Mutating a nanobody against a DUF3870 domain-containing protein

The starting design is a 119-residue nanobody that sits across a helix, a strand and the N-terminal loop of its target, a DUF3870 domain-containing protein from Bacillota. All structures and effects on binding here come from computation, not experiment.

Target sequence: MIGLKEYSDDTVYFISYAKLPAEIPAGNLHKVVGLGLIINKETGIIEDSSCTLLTEEAKDFLKQILIGHNLHENGIEPLVEKVKRRYHGLAQKAICVALKGTYERYHAWKEENHIK

Starting nanobody: EVQLVESGGGVVQPGGSLRLSCAASGFTGRIALEYWYRQAAGIERELIASINYRGNISYVDSVKGRFTISRDNSENTMYLQMNSLRAEDTGLYYCAAAELLRGNTTLYWGQGTLVTVSS

Backbone model:
């Protein structure tokens, strides 16, 4: 048995970006947070996530919130609420915006391609 | 070293039951999600059931009401109880697990256990 980071052919990837809050003047012009999701398009399950500009622990913490959630059954709002309640880093609002944006891109793609 | 070992496959008549097990060992990080996949001859693997570390469970429609995924945390073992088996359930059944470690996700696969439903 070999551990592989290989997703099945049923998965698709979407990512969206949001600006960091300007709470510190040092939030420079090009600083954005990207929040990507690997989604099984047949079941709606999030199989993995990616987020830019976070520490290893913060990435792991967000993965624990996101992985296994069923977007087809429950939409995105329960995840947004969990992030607001539990992730108190500087990028919280940006992550929530990007998470919603990523979900909206997935939903739009499905409608454009008459999927489900 | 990470290992996933399936067991419980076999030959069963239509309408029968089998219980598959997936024993996990060697993980350093948190297991965020565990899966059962199946593969019939000439078809790509399909996800049929999952359970995350909080106990949230999902099934594909074709197995809802017939299959039950569960986990015994004390033995690091996941189960798939398969009831009311049909010929179309025949295939190689794989367990898989997603490990979270140091900001990365690594997916591990078992070797699979064969389920044959025939009269």
């Amino acid at each position: 048995m070999i551990g592989l980071k290989e997703y099945s052919d049923d998965t698709v990837y979407f990512i969206s970006y949001a600006k960091l809050p300007a709470e510190i003047p040092a939030g420079n012009l090009h600083k954005v947070v990207g929040l990507g999701l690997i989604i099984n398009k047949e079941t709606g399950i999030i199989e993995d996530s990616s987020c830019t500009l976070l520490t290893e622990e913060a990435k792991d913490f967000l993965k624990q919130i996101l992985i296994g959630h069923n977007l087809h059954e429950n939409g995105i709002e329960p995840l947004v609420e969990k992030v607001k309640r539990r992730y108190h880093g500087l990028a919280q609002k940006a992550i929530c915006v990007a998470l919603k944006g990523t979900y909206e891109r997935y939903h739009a793609w499905k409608e454009e391609n008459h999927i489900k | 070293e990470v290992q996933l070992v399936e067991s419980g496959g076999g030959v069963v008549q239509p309408g029968g039951s089998l219980r598959l097990s997936c024993a996990a060992s060697g993980f350093t990080g948190r297991i965020a999600l565990e899966y059962w996949y199946r593969q019939a001859a000439g078809i790509e693997r399909e996800l049929i059931a999952s359970i995350n570390y909080r106990g949230n469970i999902s099934y594909v429609d074709s197995v809802k009401g017939r299959f039950t995924i569960s986990r015994d945390n004390s033995e690091n073992t996941m189960y798939l109880q398969m009831n009311s088996l049909r010929a179309e359930d025949t295939g190689l059944y794989y367990c898989a697990a997603a490990e979270l470690l140091r900001g990365n996700t690594t997916l591990y696969w078992g070797q699979g256990t064969l389920v044959t439903v025939s009269s």

Numbering is sequential along each chain, not an antibody scheme, and residues belong to the nanobody unless marked as the target's. CDR1 rests on target Glu47, Gln64, Ile67 and Gly68. CDR2 reaches target Ile45 and Asn70, with Arg54 near target Lys82 and Arg86. CDR3 runs from the target's helix at Asp60 and Lys63 to its N-terminal loop. Each trial is compared with the parent, meaning the best design so far.

In trial 1, the model says E34M+G103R greatly weakens the interface. Glu34 has no steady contact, while the Gly103 backbone hydrogen-bonds to target Asp60. Arginine may crowd that close approach, but the variant has no reliable pose to check.

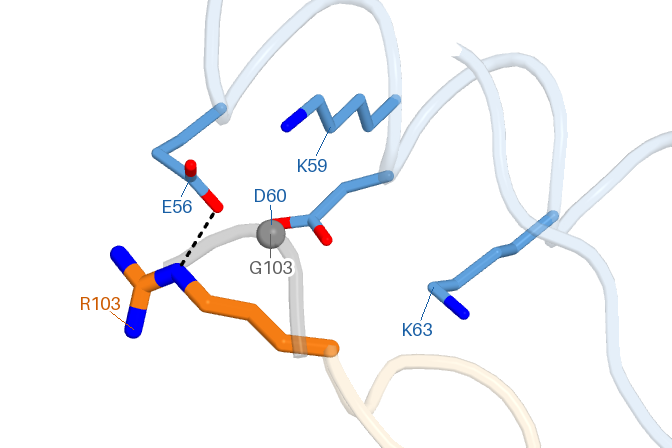
G103R near target Glu56, Lys59, Asp60 and Lys63, with the old residue gray, the new one orange and target residues blue. Only one of the repeated predictions is pictured each time, with dashes for its possible hydrogen bonds; a bond that most other predictions lack is treated as absent in the text.

Trial 2's G103N+T105D variant is predicted to bind far less avidly than the parent. Thr105 hydrogen-bonds to target Asp48 and Lys63, and through its backbone to target Lys5. The variant cannot be placed confidently, but aspartate could repel target Asp48, and losing Gly103 could strain the loop.

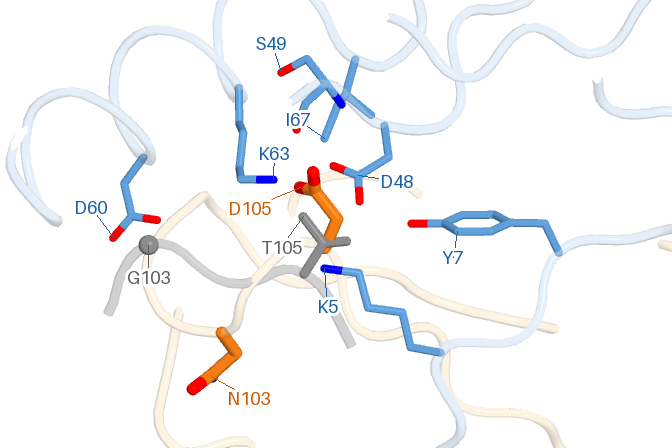
G103N and T105D laid onto the parent's pose, near target Lys5, Asp48, Asp60 and Lys63.

For trial 3, note that L33I+R54D is expected to strengthen the complex greatly. Asp54 forms a salt bridge with target Lys82, where arginine faced like charges. Ile33 keeps target Ile67 but loses target Gly68, which Asn52 now touches, and Tyr35 and Tyr37 let go of target Glu47. The charge reversal is the likelier cause, though it is not tested alone. This variant becomes the parent.

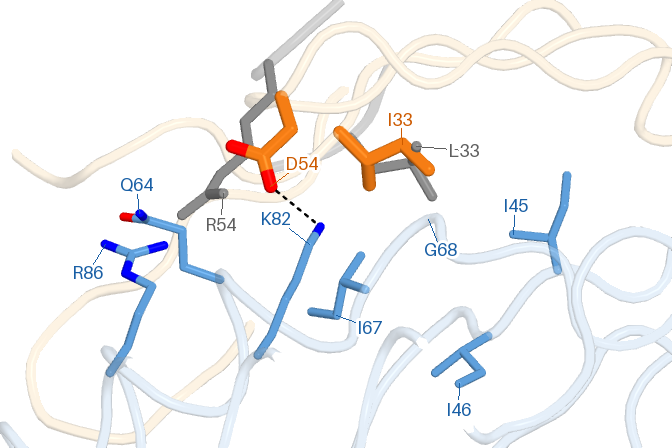
L33I and R54D with target Ile67, Gly68, Lys82 and Arg86.

Once S50L+N52I+Y108L is made in trial 4, the predicted interaction is badly undermined. Leu50 gains packing against target Ile45, but Ile52 cannot make asparagine's hydrogen bond to the target Ile67 backbone, and Leu108 loses tyrosine's hold on target Ile2 and Gly3. The losses plausibly outweigh the added packing.

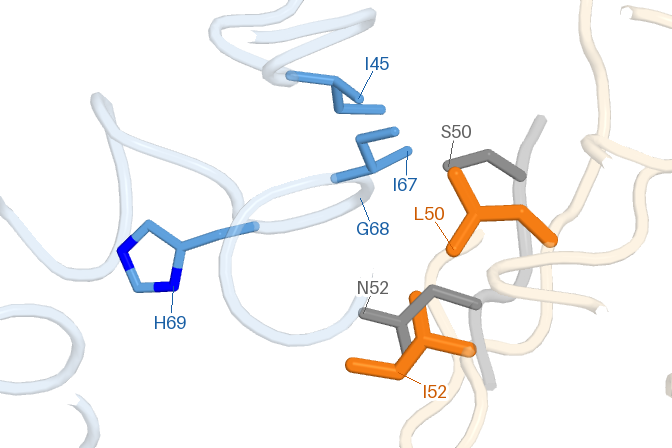
S50L and N52I with target Ile45, Ile67, Gly68 and His69.

Introduce R30Y+I33L+A98R in trial 5 and you get a steep decline in predicted binding. In the parent, Arg30 hydrogen-bonds to target Gln64, Ile33 leans on target Ile67, and Ala98 has no steady partner. With no dependable pose for the variant, the contacts cannot assign blame.

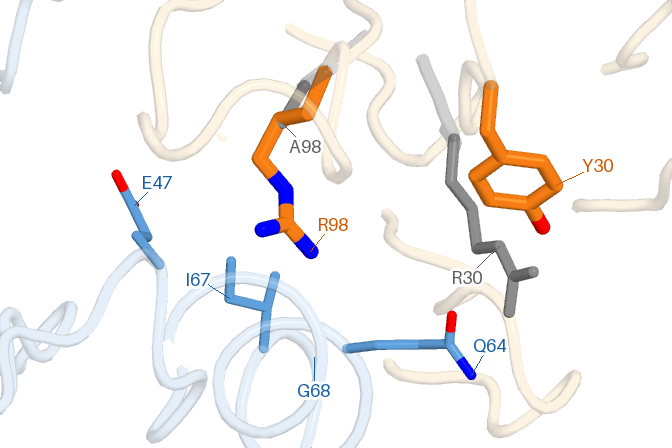
R30Y and A98R laid onto the parent's pose, near target Glu47, Gln64 and Ile67.

When introduced in trial 6, A32W+I57Y+L107P severely impairs modelled binding. Ala32 sits against target Ile67, while Ile57 and Leu107 only graze the target. No clear pose emerges. Tryptophan may be too large for alanine's place, and proline may distort CDR3.

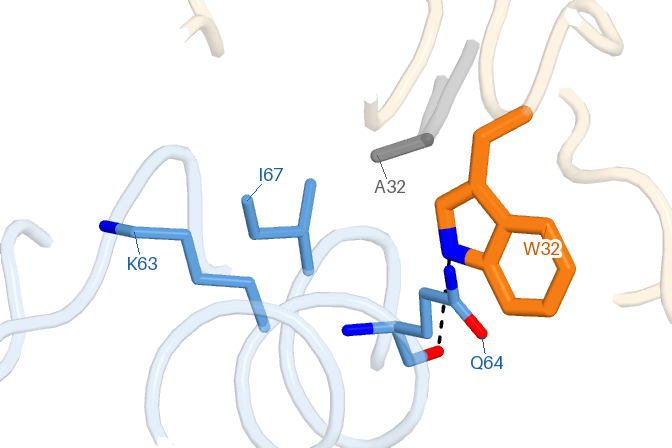
A32W with target Lys63, Gln64 and Ile67.

In trial 7, the model says N52E+S58R+G103D greatly weakens the interface. The original residues hydrogen-bond to target Ile67, Asn70 and Asp60, respectively. The new contacts are uncertain, but an aspartate beside target Asp60 would probably be repelled.

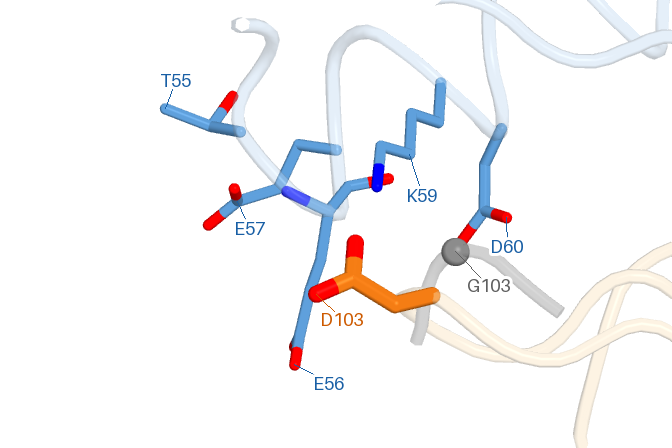
G103D laid onto the parent's pose, near target Glu56, Glu57, Lys59 and Asp60.

Trial 8's E34M+S58V+A98R variant is predicted to bind more avidly than the parent. Unlike alanine, Arg98 reaches the target, forming salt bridges with its Glu6 and Glu47, hydrogen-bonding to their backbones and lying against its Tyr7. Val58 keeps target Ile45 but gives up the bond to target Asn70, and Met34 makes no steady contact. Tyr35 also regains target Glu47, and Asp54 pairs with target Arg86.

Arginine in this acidic patch looks like the main gain, although nothing isolates it. E34M and A98R both appeared in losing combinations, so their company evidently matters. All three mutations are carried forward.

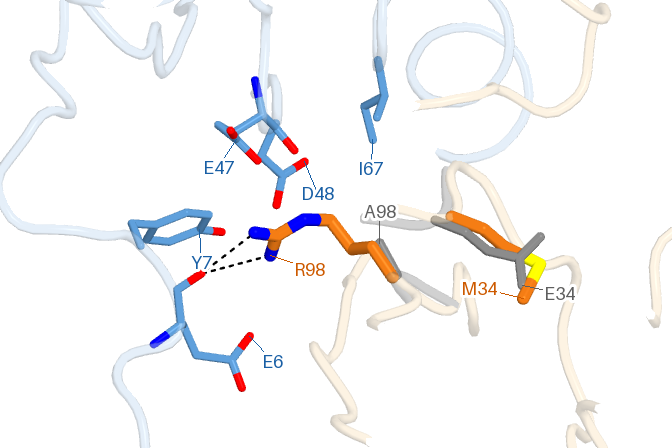
A98R and E34M with target Glu6, Tyr7, Glu47 and Asp48.

For trial 9, note that N52M+V58L+R98H is expected to weaken the complex greatly. The pose is unresolved, but histidine, shorter and mostly neutral, is unlikely to keep the salt bridges to target Glu6 and Glu47. Methionine also lacks the amide that Asn52 offers the target backbone.

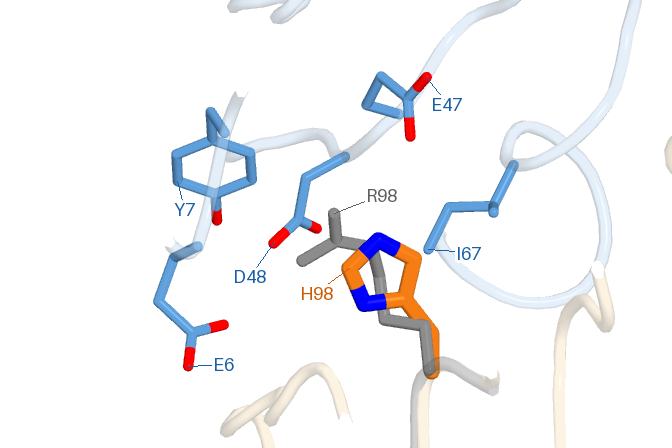
R98H laid onto the parent's pose, near target Glu6, Tyr7 and Glu47.

Once Y35R+Y53N is made in trial 10, the computed interaction is severely undermined. Tyr35 packs against and hydrogen-bonds to target Glu47, and Tyr53 rests on target Gln64. Arginine might seem a natural partner for glutamate, yet the variant finds no convincing pose, suggesting that one or both rings matter.

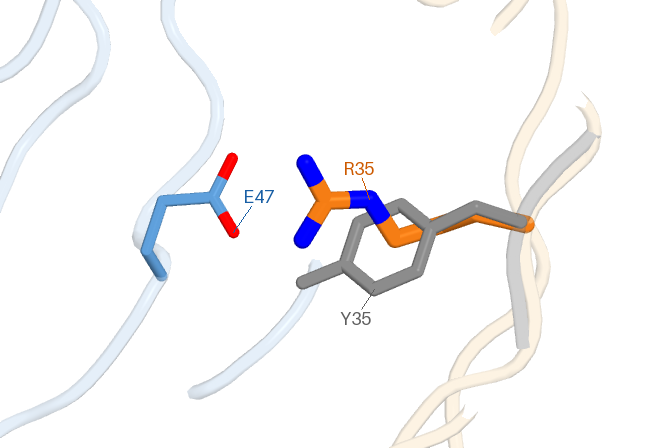
Y35R laid onto the parent's pose, beside target Glu47.

Introduce I33R+N56G+L107I in trial 11 and predicted binding drops sharply. In the parent, Ile33 touches target Ile67, Asn56 skims target Gly68 and His69, and Leu107 holds target Glu6. Putting a charge against hydrophobic target Ile67 is a plausible cost, though no trustworthy pose confirms it.

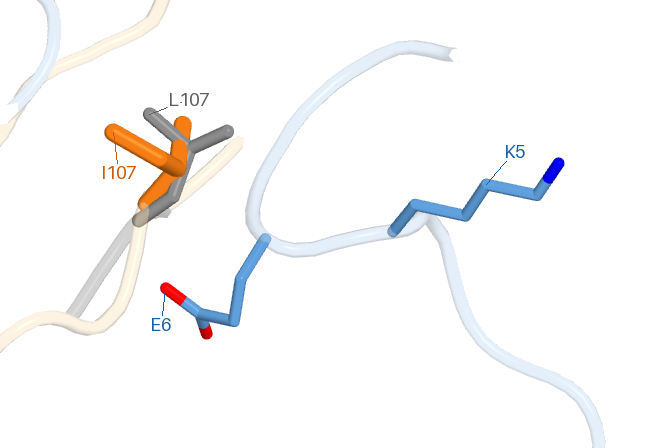
L107I laid onto the parent's pose, near target Lys5 and Glu6.

When introduced in trial 12, Y35R+R98T+R102H greatly impairs predicted binding. It replaces Tyr35 and Arg98, which both grip target Glu47, along with Arg102, whose backbone bonds to target Asp60. The variant's placement is uncertain, but arginine at 35 apparently cannot stand in for arginine at 98.

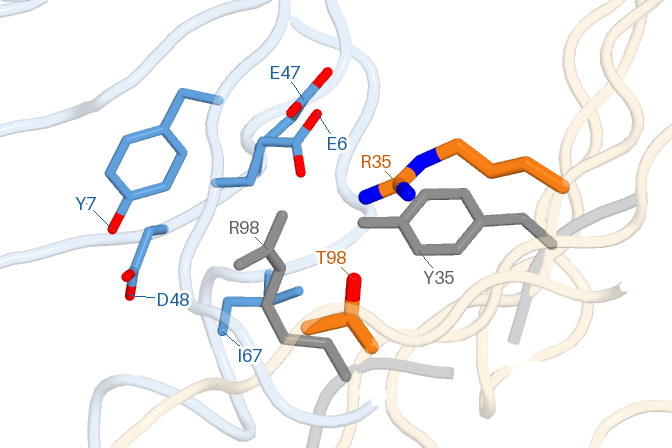
R98T and Y35R with target Glu6, Tyr7 and Glu47.

In trial 13, the model says I33L+I57P+N104E strengthens the interface. The pose shifts, and Leu33 touches target Ile45, Glu47, Ile67 and Gly68, where isoleucine reached only target Ile67. Asn104 merely brushed the helix, whereas Glu104 forms a salt bridge with target Lys5. Position 57 has no steady contact before or after. Asn52 moves its hydrogen bond to the target Gly68 backbone, and Tyr53 leaves target Gln64. Broader packing and the new charge pair may both help, and this variant becomes the parent.

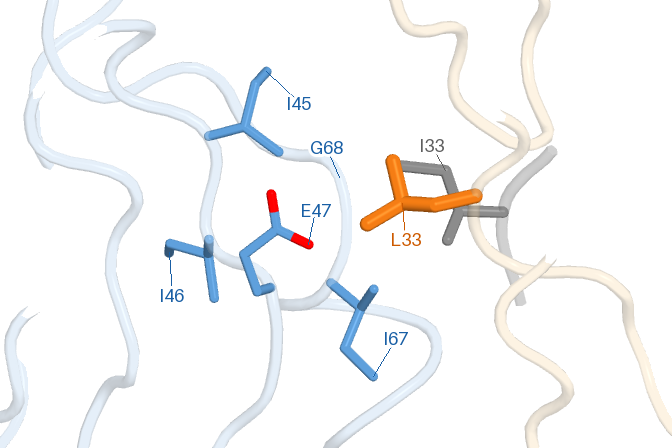
I33L with target Ile45, Glu47, Ile67 and Gly68.

Trial 14's R98V+Y108N variant is expected to bind far less avidly than the parent. Val98 hardly reaches target Glu47, losing arginine's salt bridge there and its contacts with target Glu6 and Tyr7. Asn108 loses tyrosine's packing against target Met1, Ile2 and Gly3. Both seem to loosen the hold on the target's N-terminal loop.

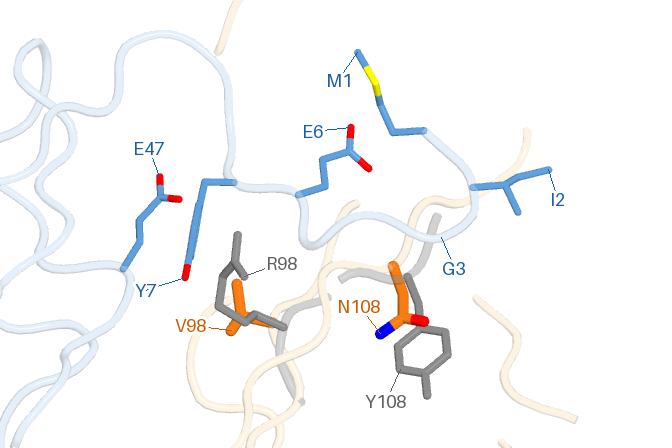
R98V and Y108N with target Met1, Ile2, Gly3, Glu6, Tyr7 and Glu47.

For trial 15, note that R30I+V58S is expected to weaken the complex. Ile30 still touches target Gln64. Ser58 recovers the hydrogen bond to target Asn70 but loses target Thr43, while Leu33 leaves target Ile45 and Asn52 loses its bond to target Gly68. Valine's packing may be worth more than serine's hydrogen bond, though R30I could share the blame.

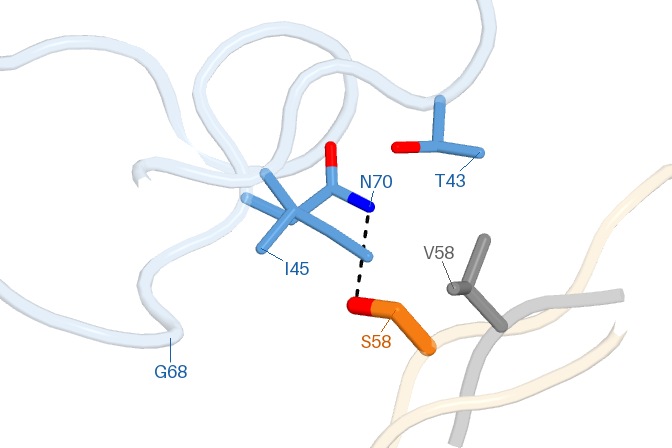
V58S with target Thr43, Ile45, Gly68 and Asn70.

Once Y35K+N52Y+L107H is made in trial 16, the predicted interaction is badly undermined. In the parent these positions hydrogen-bond to target Glu47 and the backbones of target Gly68 and Leu4. Losing the ring at 35 or adding bulk at 52 could be responsible, but there is no reliable pose to tell.

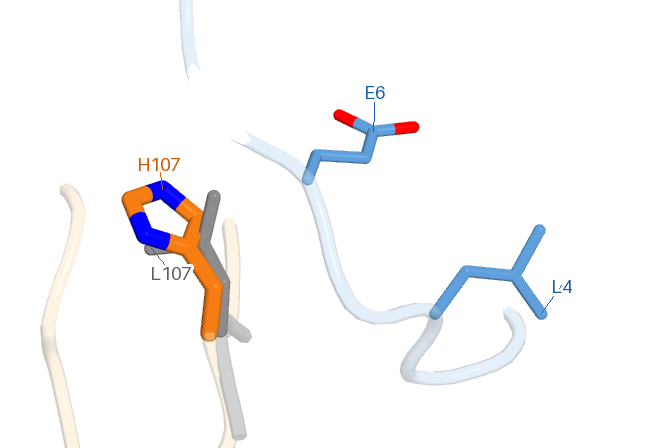
L107H with target Leu4 and Glu6.

Introduce L100D+T105N in trial 17 and you get a large decline in computed binding. Asp100 keeps leucine's contact with target Lys63 but loses target Gln64. Asn105 still bonds to target Asp48 and trades target Lys5 for the target Glu47 backbone, while Thr106 also loses its bond to target Lys5. Reduced hydrophobic cover on the helix and a looser N-terminal loop may explain the drop.

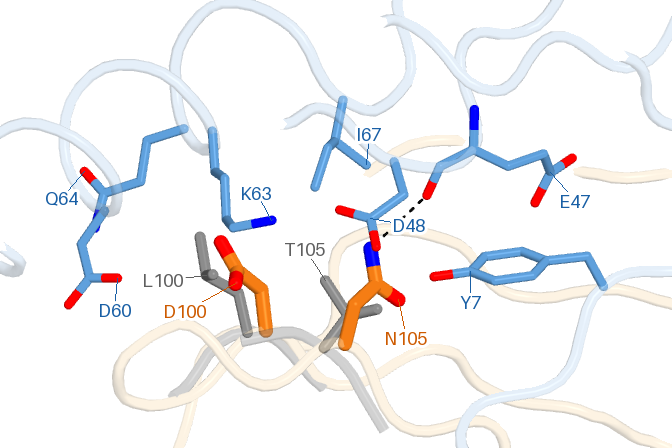
L100D and T105N with target Glu47, Asp48, Asp60, Lys63 and Gln64.

The best design overall is the trial 13 variant, predicted to bind far better than the start. It carries E34M+R54D+I57P+S58V+A98R+N104E, with position 33 back at leucine.

Final nanobody: EVQLVESGGGVVQPGGSLRLSCAASGFTGRIALMYWYRQAAGIERELIASINYDGNPVYVDSVKGRFTISRDNSENTMYLQMNSLRAEDTGLYYCAARELLRGETTLYWGQGTLVTVSS

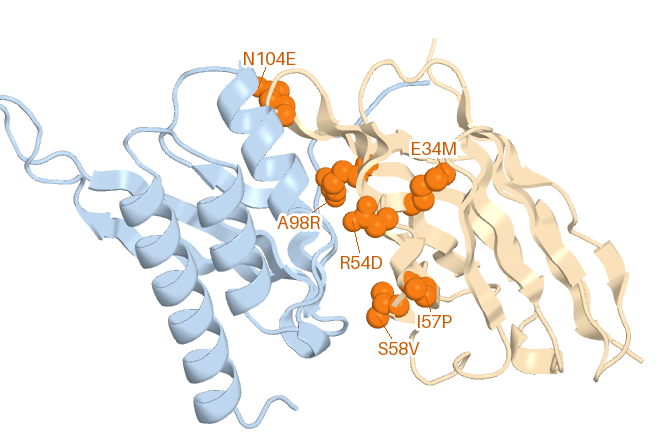
The final complex, with the target pale blue, the nanobody pale orange and side chains that differ from the start as orange spheres.

The predictions favor a binder that matches this target's local charges, though every trial combines mutations, so single-position preferences are inferences. They favor arginine at 98 for target Glu47 and Glu6, and glutamate at 104 for target Lys5. At 54, aspartate looks preferable to arginine near target Lys82 and Arg86, although its salt bridges are not among the final contacts.

For packing, they favor aliphatic side chains at 33 and 58 over target Ile45 and Ile67, a small residue at 32, leucine at 100 on the helix, and tyrosines at 35 and 108 against target Glu47 and the target's N-terminus. Asn52 and Thr105 supply hydrogen bonds, as does the CDR3 backbone at 102, 103 and 107. The changes to avoid, each seen only in variants predicted to be far worse, are replacing Gly103 or Asn52, shortening Arg98, removing the ring at 108, and swapping Tyr35 for a basic residue.